The target is the NIF system FeS cluster assembly NifU N-terminal domain-containing protein from Gammaproteobacteria.

Target sequence: MKLLKNKQHDLYNTTVMDLFYRSRYCENNNKLKGVSIECKKSDVATGSILKLICKTENNKISSARYQVYGCPYLMASAEWLCETVQGKSASQLKKLKIMDLMKILSIPTERKSIILILEDVVDGIRLQL

Starting nanobody, numbered sequentially along the chain: QVQLQESGGGLVQPGGSLRLSCAASGDVFFILRAGWYRQAPGHQRELVAVKRIVGSGVYTESVKGRFTISRDNARKMVYLQMNSLKPEDTAVYYCNARVIIGSGPYAEIYDYWGQGTQVTVSS

Predicted starting complex, target first:
Amino acid sequence: MKLLKNKQHDLYNTTVMDLFYRSRYCENNNKLKGVSIECKKSDVATGSILKLICKTENNKISSARYQVYGCPYLMASAEWLCETVQGKSASQLKKLKIMDLMKILSIPTERKSIILILEDVVDGIRLQL
Amino acid sequence: QVQLQESGGGLVQPGGSLRLSCAASGDVFFILRAGWYRQAPGHQRELVAVKRIVGSGVYTESVKGRFTISRDNARKMVYLQMNSLKPEDTAVYYCNARVIIGSGPYAEIYDYWGQGTQVTVSS
């Protein structure tokens, strides 16, 4: 009785949170040095969540990792973003052409909102540099 | 269930060429990162080439200019073009890939290894 009731409620919320809180890395290790900054954005309409977690040194991103939940295009975009921001300064982040991902990953036009999520996350990180 | 299957190994003369292929089977949506490693008898497995989403391939020094890694996400294939082969390139070559499995909110990211394919360069 108690387990089934908790399982029904917890499974629904736990499944989404478990999938999101699984960390993904563009690097193989979790050793982060420097000041930690992060930005999380979500889109309720698509059920998408993206968090980018960075360490900074000398006003540049020294390492990055991400947490993501959503469609495969968002997952591939998150991997690309995590690879791309490393070594970048705020001015270099501002110059990123994130819209180019539509062609790079063959993102369908109806999923263009992925680009907006990435732009918002990059802006959130950039403003903390 | 995803499997990586290498092919294209064999015996070749010095200066020759081989193209290794790695087919990803299963419900693979996208290959995010592809790599080739090799292991000669009595040696540790070493990175040969890796290709990420961003940029061209990254290569170990001894193969630069001779080897080219590529991937084809539509066909779920990873390739290693090996030119100007030398006896020291003799090894078992392993495919490694980070892939997205599934097409919806239940998609996942996994790393896989192939079984290996023998490359032998001798006259």

Every structure and binding outcome here is a prediction from modelled complexes, not a measurement.

## Step 1: Positions 54 and 103

Judge the V54L, S103N variant: does predicted binding drop?

Result: No, it holds steady, and the starting design remains the incumbent. In CDR2, Leu54 rests on target Trp80 as Val54 does, but loses the backbone hydrogen bond to target Glu83. Residue 103 in CDR3 only grazes target Pro72 either way. Binder Arg52 gains a salt bridge to target Glu27, perhaps offsetting the loss.

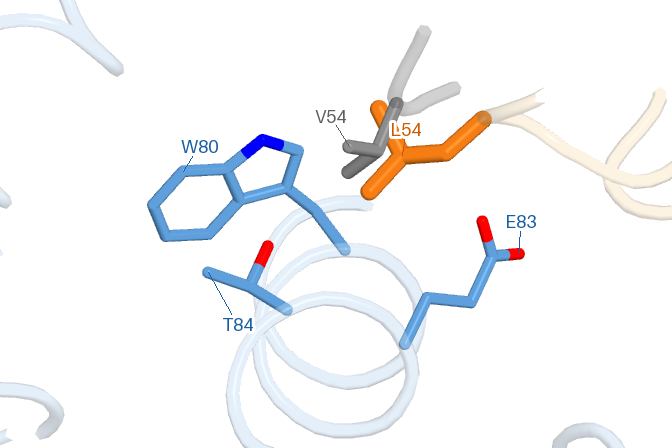
V54L beside target Trp80, Glu83 and Thr84, with the old side chain gray, the new one orange and target residues blue. Dashes in these pictures mark polar contacts in a single prediction; the text counts only contacts that most of the models share.

## Step 2: Position 53

May I ask whether I53R reduces the binder's modelled hold?

Result: Yes, severely, and no reliable pose emerges. Ile53 lies against target Glu79 and Trp80, its backbone hydrogen-bonded to Glu83. Despite those nearby acids, a long, charged arginine seems a poor replacement for compact hydrophobic packing.

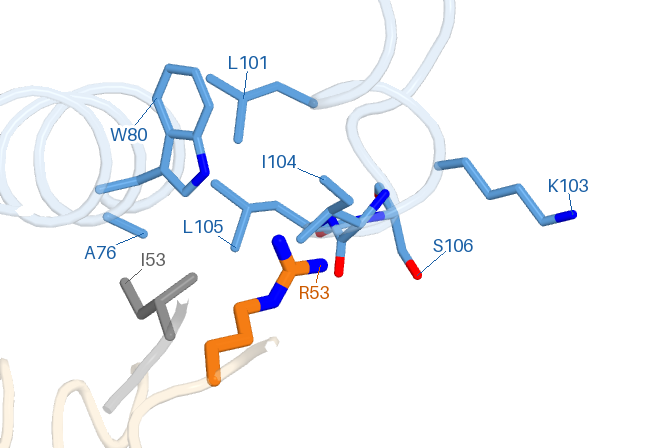
I53R overlaid on the earlier pose, near target Ala76, Trp80 and Leu105.

## Step 3: Positions 29, 102 and 103

Do F29Y, G102S and S103G cost us any predicted binding?

Result: Yes, a great deal, and the binder cannot be placed with confidence. Phe29 in CDR1 sits against target Pro72 and Tyr73, while residues 102 and 103 only brush Pro72. The added hydroxyl may be unwelcome, or moving a glycine may reshape CDR3.

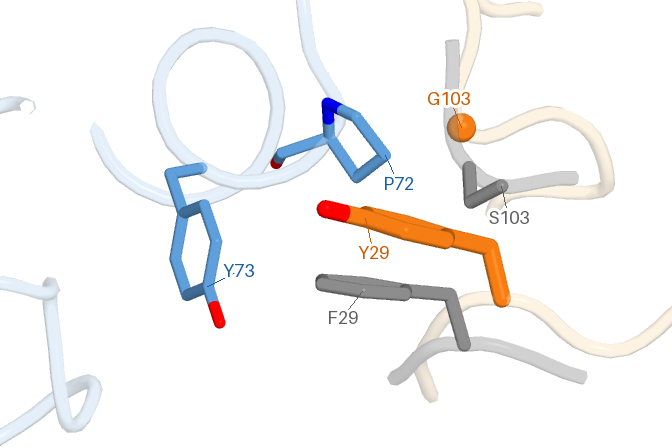
F29Y and S103G overlaid on the earlier pose, with target Pro72 and Tyr73.

## Step 4: Positions 32, 104 and 109

What would you expect from L32K, G104D and I109P?

Result: Expect much weaker binding, with no dependable pose. Binder Leu32 contacts target Ala76 and Glu79, Ile109 meets target Arg24 and Met75, and Gly104 skims target residues 70 to 72. Two new charges and a backbone-restricting proline are all plausible causes.

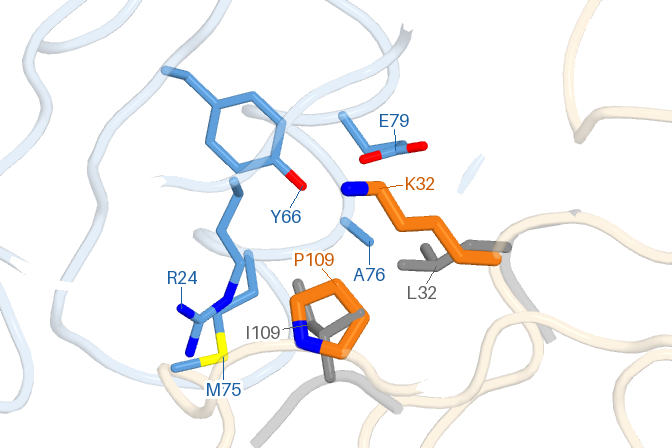
L32K and I109P overlaid on the earlier pose, near target Arg24, Met75, Ala76 and Glu79.

## Step 5: Positions 54, 98 and 105

Do V54I, R98K and P105F strengthen the computed hold?

Result: No, it stays roughly where it was. Lys98 preserves arginine's salt bridge to target Glu79 and hydrogen bond to the target Tyr25 backbone. Ile54 keeps target Trp80 and reaches target Ile104, and Phe105 presses on target Tyr69, which proline only grazes. But the pose shifts, residue 54 loses its hydrogen bond, and binder Ile100 leaves target Pro72. Gains and losses apparently cancel.

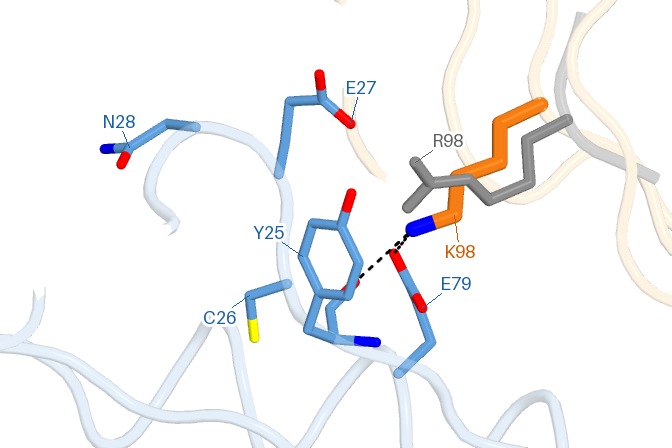
R98K with target Tyr25, Glu27 and Glu79.

## Step 6: Positions 29 and 108

What happens to predicted binding with F29G and E108I?

Result: It deteriorates sharply, leaving the pose uncertain. Glycine removes the ring that covers target Pro72 and Tyr73. Binder Glu108 has only faint contact with target Leu19 and Met75, so the missing ring is the likelier cause, though neither substitution is tested alone.

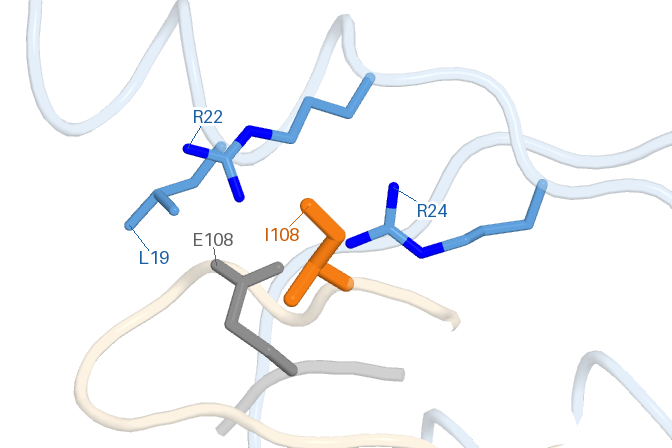
E108I overlaid on the earlier pose, near target Leu19, Arg22 and Arg24.

## Step 7: Positions 29, 52 and 106

Judge F29P, R52F and Y106G together: does modelled binding drop?

Result: Yes, steeply, and no convincing complex forms. Binder Arg52 leans on target Glu83, and Tyr106 has no lasting contact. Phe29 again gives up its place on target Pro72 and Tyr73. Its loss is a recurring suspect, but always has company.

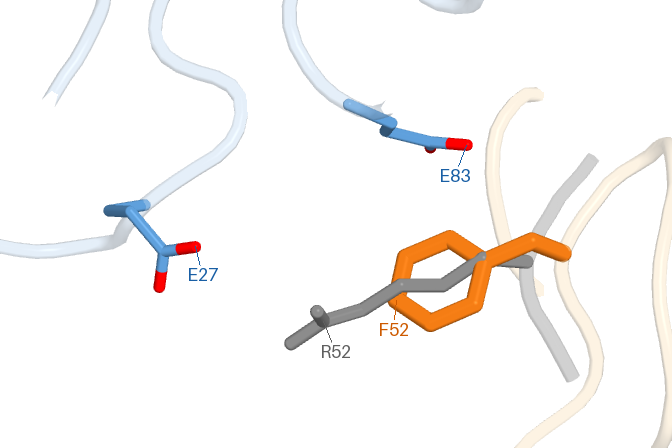
R52F overlaid on the earlier pose, with target Glu27 and Glu83.

## Step 8: Position 32

If I may ask, does L32N loosen the predicted hold?

Result: Yes, greatly, and the binder has no settled position. Leu32 fits against target Ala76 and Glu79. Asparagine is only a little smaller but polar, which suggests that this CDR1 site needs a hydrophobic side chain.

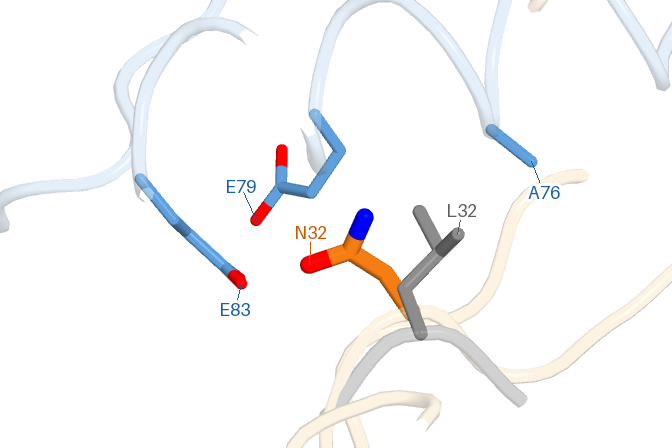
L32N overlaid on the earlier pose, with target Ala76, Glu79 and Glu83.

## Step 9: Position 111

Does D111E cost us anything in computed binding?

Result: No, it gains binding and becomes the incumbent. Neither acid at this CDR3 position touches the target consistently, so its own contacts do not explain the gain. The pose shifts and binder Tyr106 settles on target Tyr69, suggesting an indirect effect.

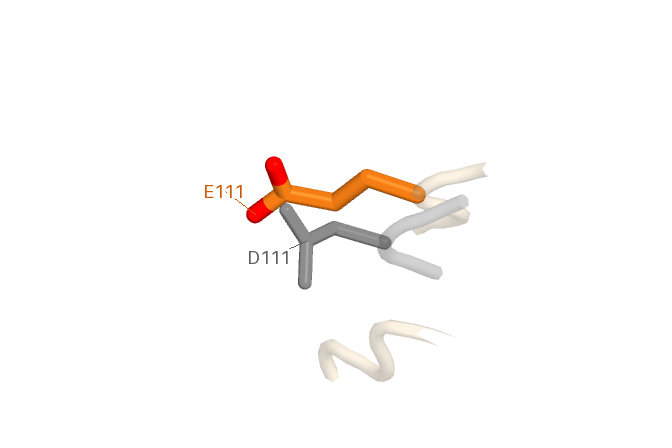
D111E, with no target residue close enough to be drawn.

## Step 10: Positions 54 and 100

What would you expect on adding V54L and I100F?

Result: Expect far weaker binding, without a trustworthy pose. Val54 rests on target Trp80, and Ile100 in CDR3 nestles among target Pro72, Met75 and Ala76. Since Leu54 is tolerated in step 1, crowding by the Phe100 ring is the likelier problem.

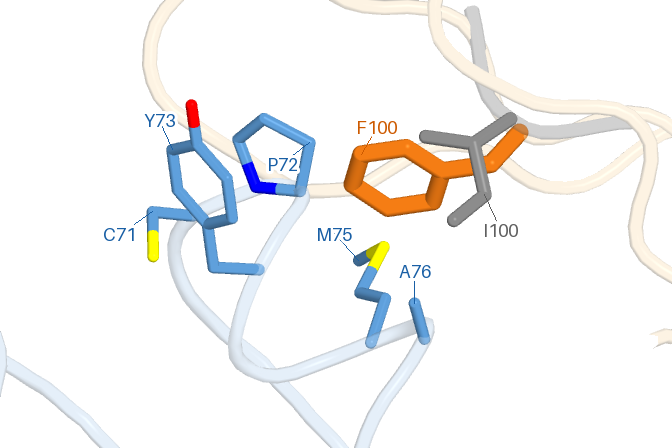
I100F overlaid on the earlier pose, with target Pro72, Met75 and Ala76.

## Step 11: Positions 32, 52 and 102

Do L32P, R52G and G102D strengthen the modelled hold?

Result: No, it gets much weaker, and the pose is unresolved. The substitutions replace Leu32 on target Ala76 and Glu79, remove Arg52 from target Glu83, and put a charge beside target Pro72. Given step 8, losing the leucine may be enough.

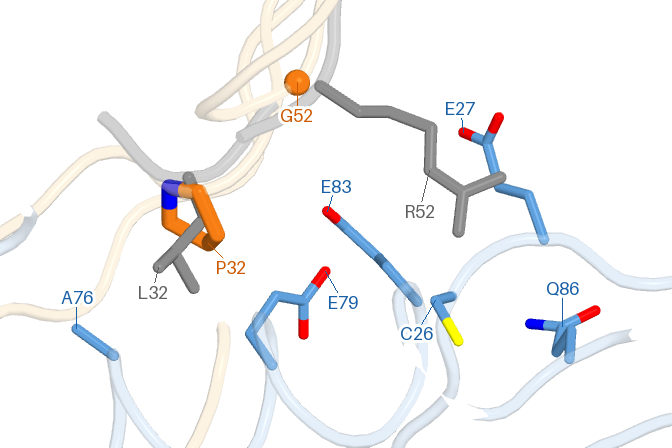
L32P and R52G overlaid on the earlier pose, near target Ala76, Glu79 and Glu83.

## Step 12: Positions 103 and 109

What happens to predicted binding with S103V and I109F?

Result: It deteriorates. Val103, like serine, hardly meets target Pro72. Phe109 keeps target Met75 and trades Arg24 for Arg22, Tyr66 and Val68. Yet the pose shifts and binder Tyr106 leaves target Tyr69, so new contacts may come at the expense of a useful one.

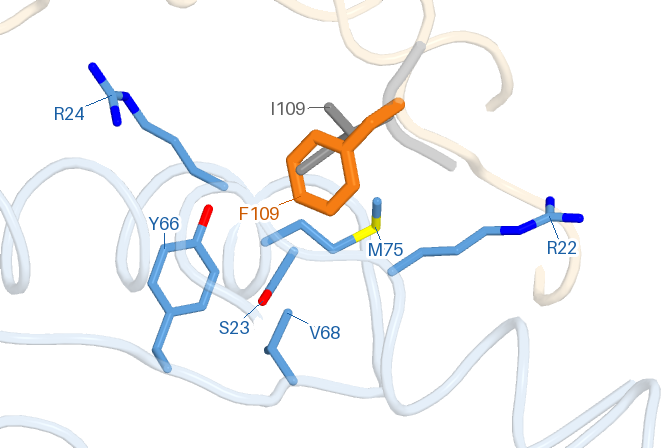
I109F among target Arg22, Arg24, Tyr66, Val68 and Met75.

## Step 13: Positions 52, 55 and 109

Judge R52G, G55R and I109S together: does computed binding drop?

Result: No, it climbs, and all three join the incumbent. Gly52 nearly lets go of target Glu83, while Arg55, replacing an unengaged glycine, lies against that acid and hydrogen-bonds to it through the backbone. Ser109 gives up target Arg24 and only brushes Met75. In the shifted pose, binder Leu32 reaches Met75 and Arg98 loses its salt bridge to target Glu79. Relocating the arginine may help, but no substitution is isolated.

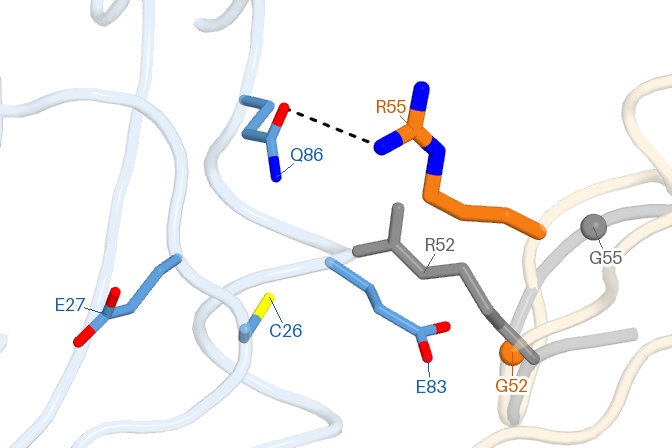
R52G and G55R near target Glu27, Glu83 and Gln86.

## Step 14: Positions 53 and 109

Might I ask whether I53L and S109F reduce the predicted hold?

Result: No, it is about the same, and the incumbent stays. Leu53 keeps isoleucine's contacts with target Glu79, Trp80 and Glu83, consistent with a need for aliphatic packing. Phe109 reaches target Tyr66, Val68 and Met75, again without overall benefit. As the pose moves, binder Phe30 gains target Pro72 and Tyr73, while Leu32 loses Met75.

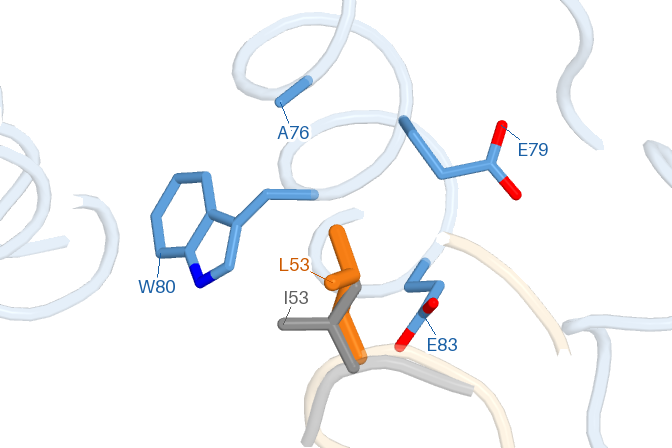
I53L with target Glu79, Trp80 and Glu83, the old binder overlaid on the new pose.

## Step 15: Position 100

Does I100W cost us anything in modelled binding?

Result: Yes, the loss is large, and no credible pose remains. The space Ile100 fills among target Pro72, Met75 and Ala76 is probably too small for tryptophan, matching the suspicion about phenylalanine in step 10.

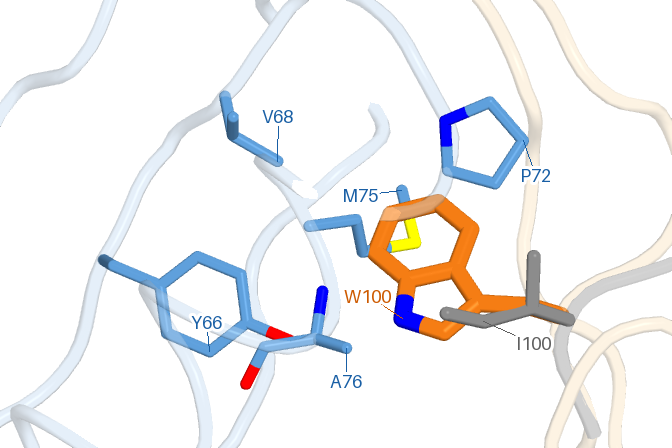
I100W overlaid on the earlier pose, with target Pro72, Met75 and Ala76.

## Step 16: Positions 105 and 106

What would you expect from P105Y and Y106P?

Result: Expect stronger binding, and both are kept. Where Pro105 only skims target Gly70 and Cys71, Tyr105 covers both, along with Tyr69, and hydrogen-bonds to the target Thr46 backbone. Pro106 keeps Tyr69 but gives up Gly70, and the pose shifts. Tyrosine's ring and hydroxyl seem well placed, though the proline may also help by shaping the loop.

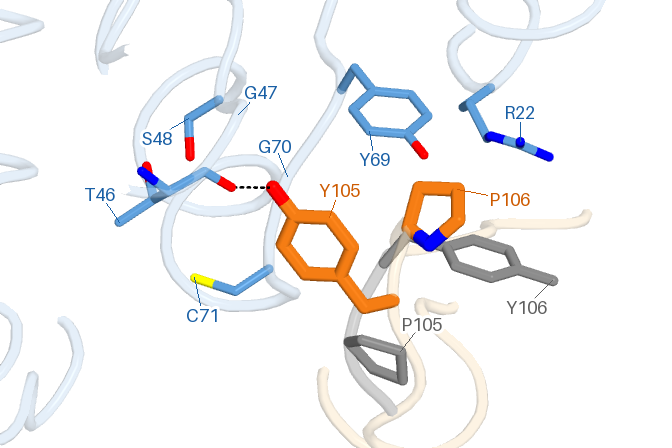
P105Y and Y106P with target Thr46, Tyr69, Gly70 and Cys71.

## What this target wants

The best design carries R52G, G55R, P105Y, Y106P, I109S and D111E. It is predicted to bind far better than the start, with a confidently modelled interface.

Final sequence: QVQLQESGGGLVQPGGSLRLSCAASGDVFFILRAGWYRQAPGHQRELVAVKGIVRSGVYTESVKGRFTISRDNARKMVYLQMNSLKPEDTAVYYCNARVIIGSGYPAESYEYWGQGTQVTVSS

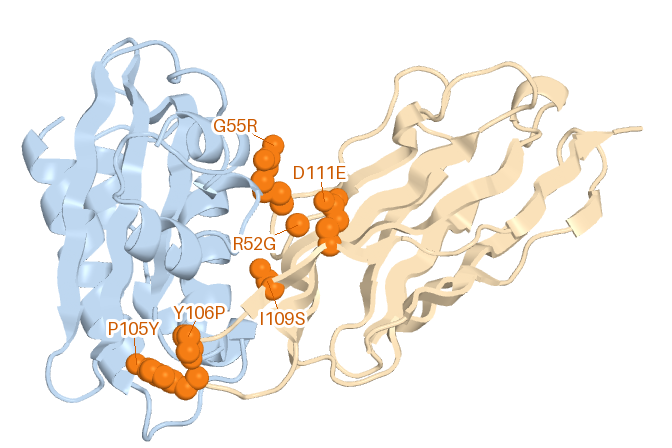
The final complex, with the target pale blue, the binder pale orange and side chains that differ from the start as orange spheres.

The predictions favor hydrophobic side chains of the right size along the target's helical surface: Phe29 on target Pro72 and Tyr73, Phe30 on target Ala76 and Leu105, Leu32 on target Ala76 and Glu79, and Ile100 among target Pro72, Met75 and Ala76. Isoleucine or leucine at 53 and an aliphatic residue at 54 suit target Trp80.

Polar contacts frame this patch. Binder residues 53 to 55 offer backbone hydrogen bonds to target Glu83, and binder Arg33 pairs with target Glu79, though it also sits near the like-charged target Arg24. In CDR3, Tyr105, Pro106 and Ala107 engage target residues 69 to 72, with Tyr105 hydrogen-bonded to the Thr46 backbone and Ala107 to that of Gly70.

The predictions argue against a polar residue at binder position 32, arginine at 53 and large rings at 100. Less directly, they discourage replacing Phe29, and they show no reward for a ring at 109 despite its extra contacts.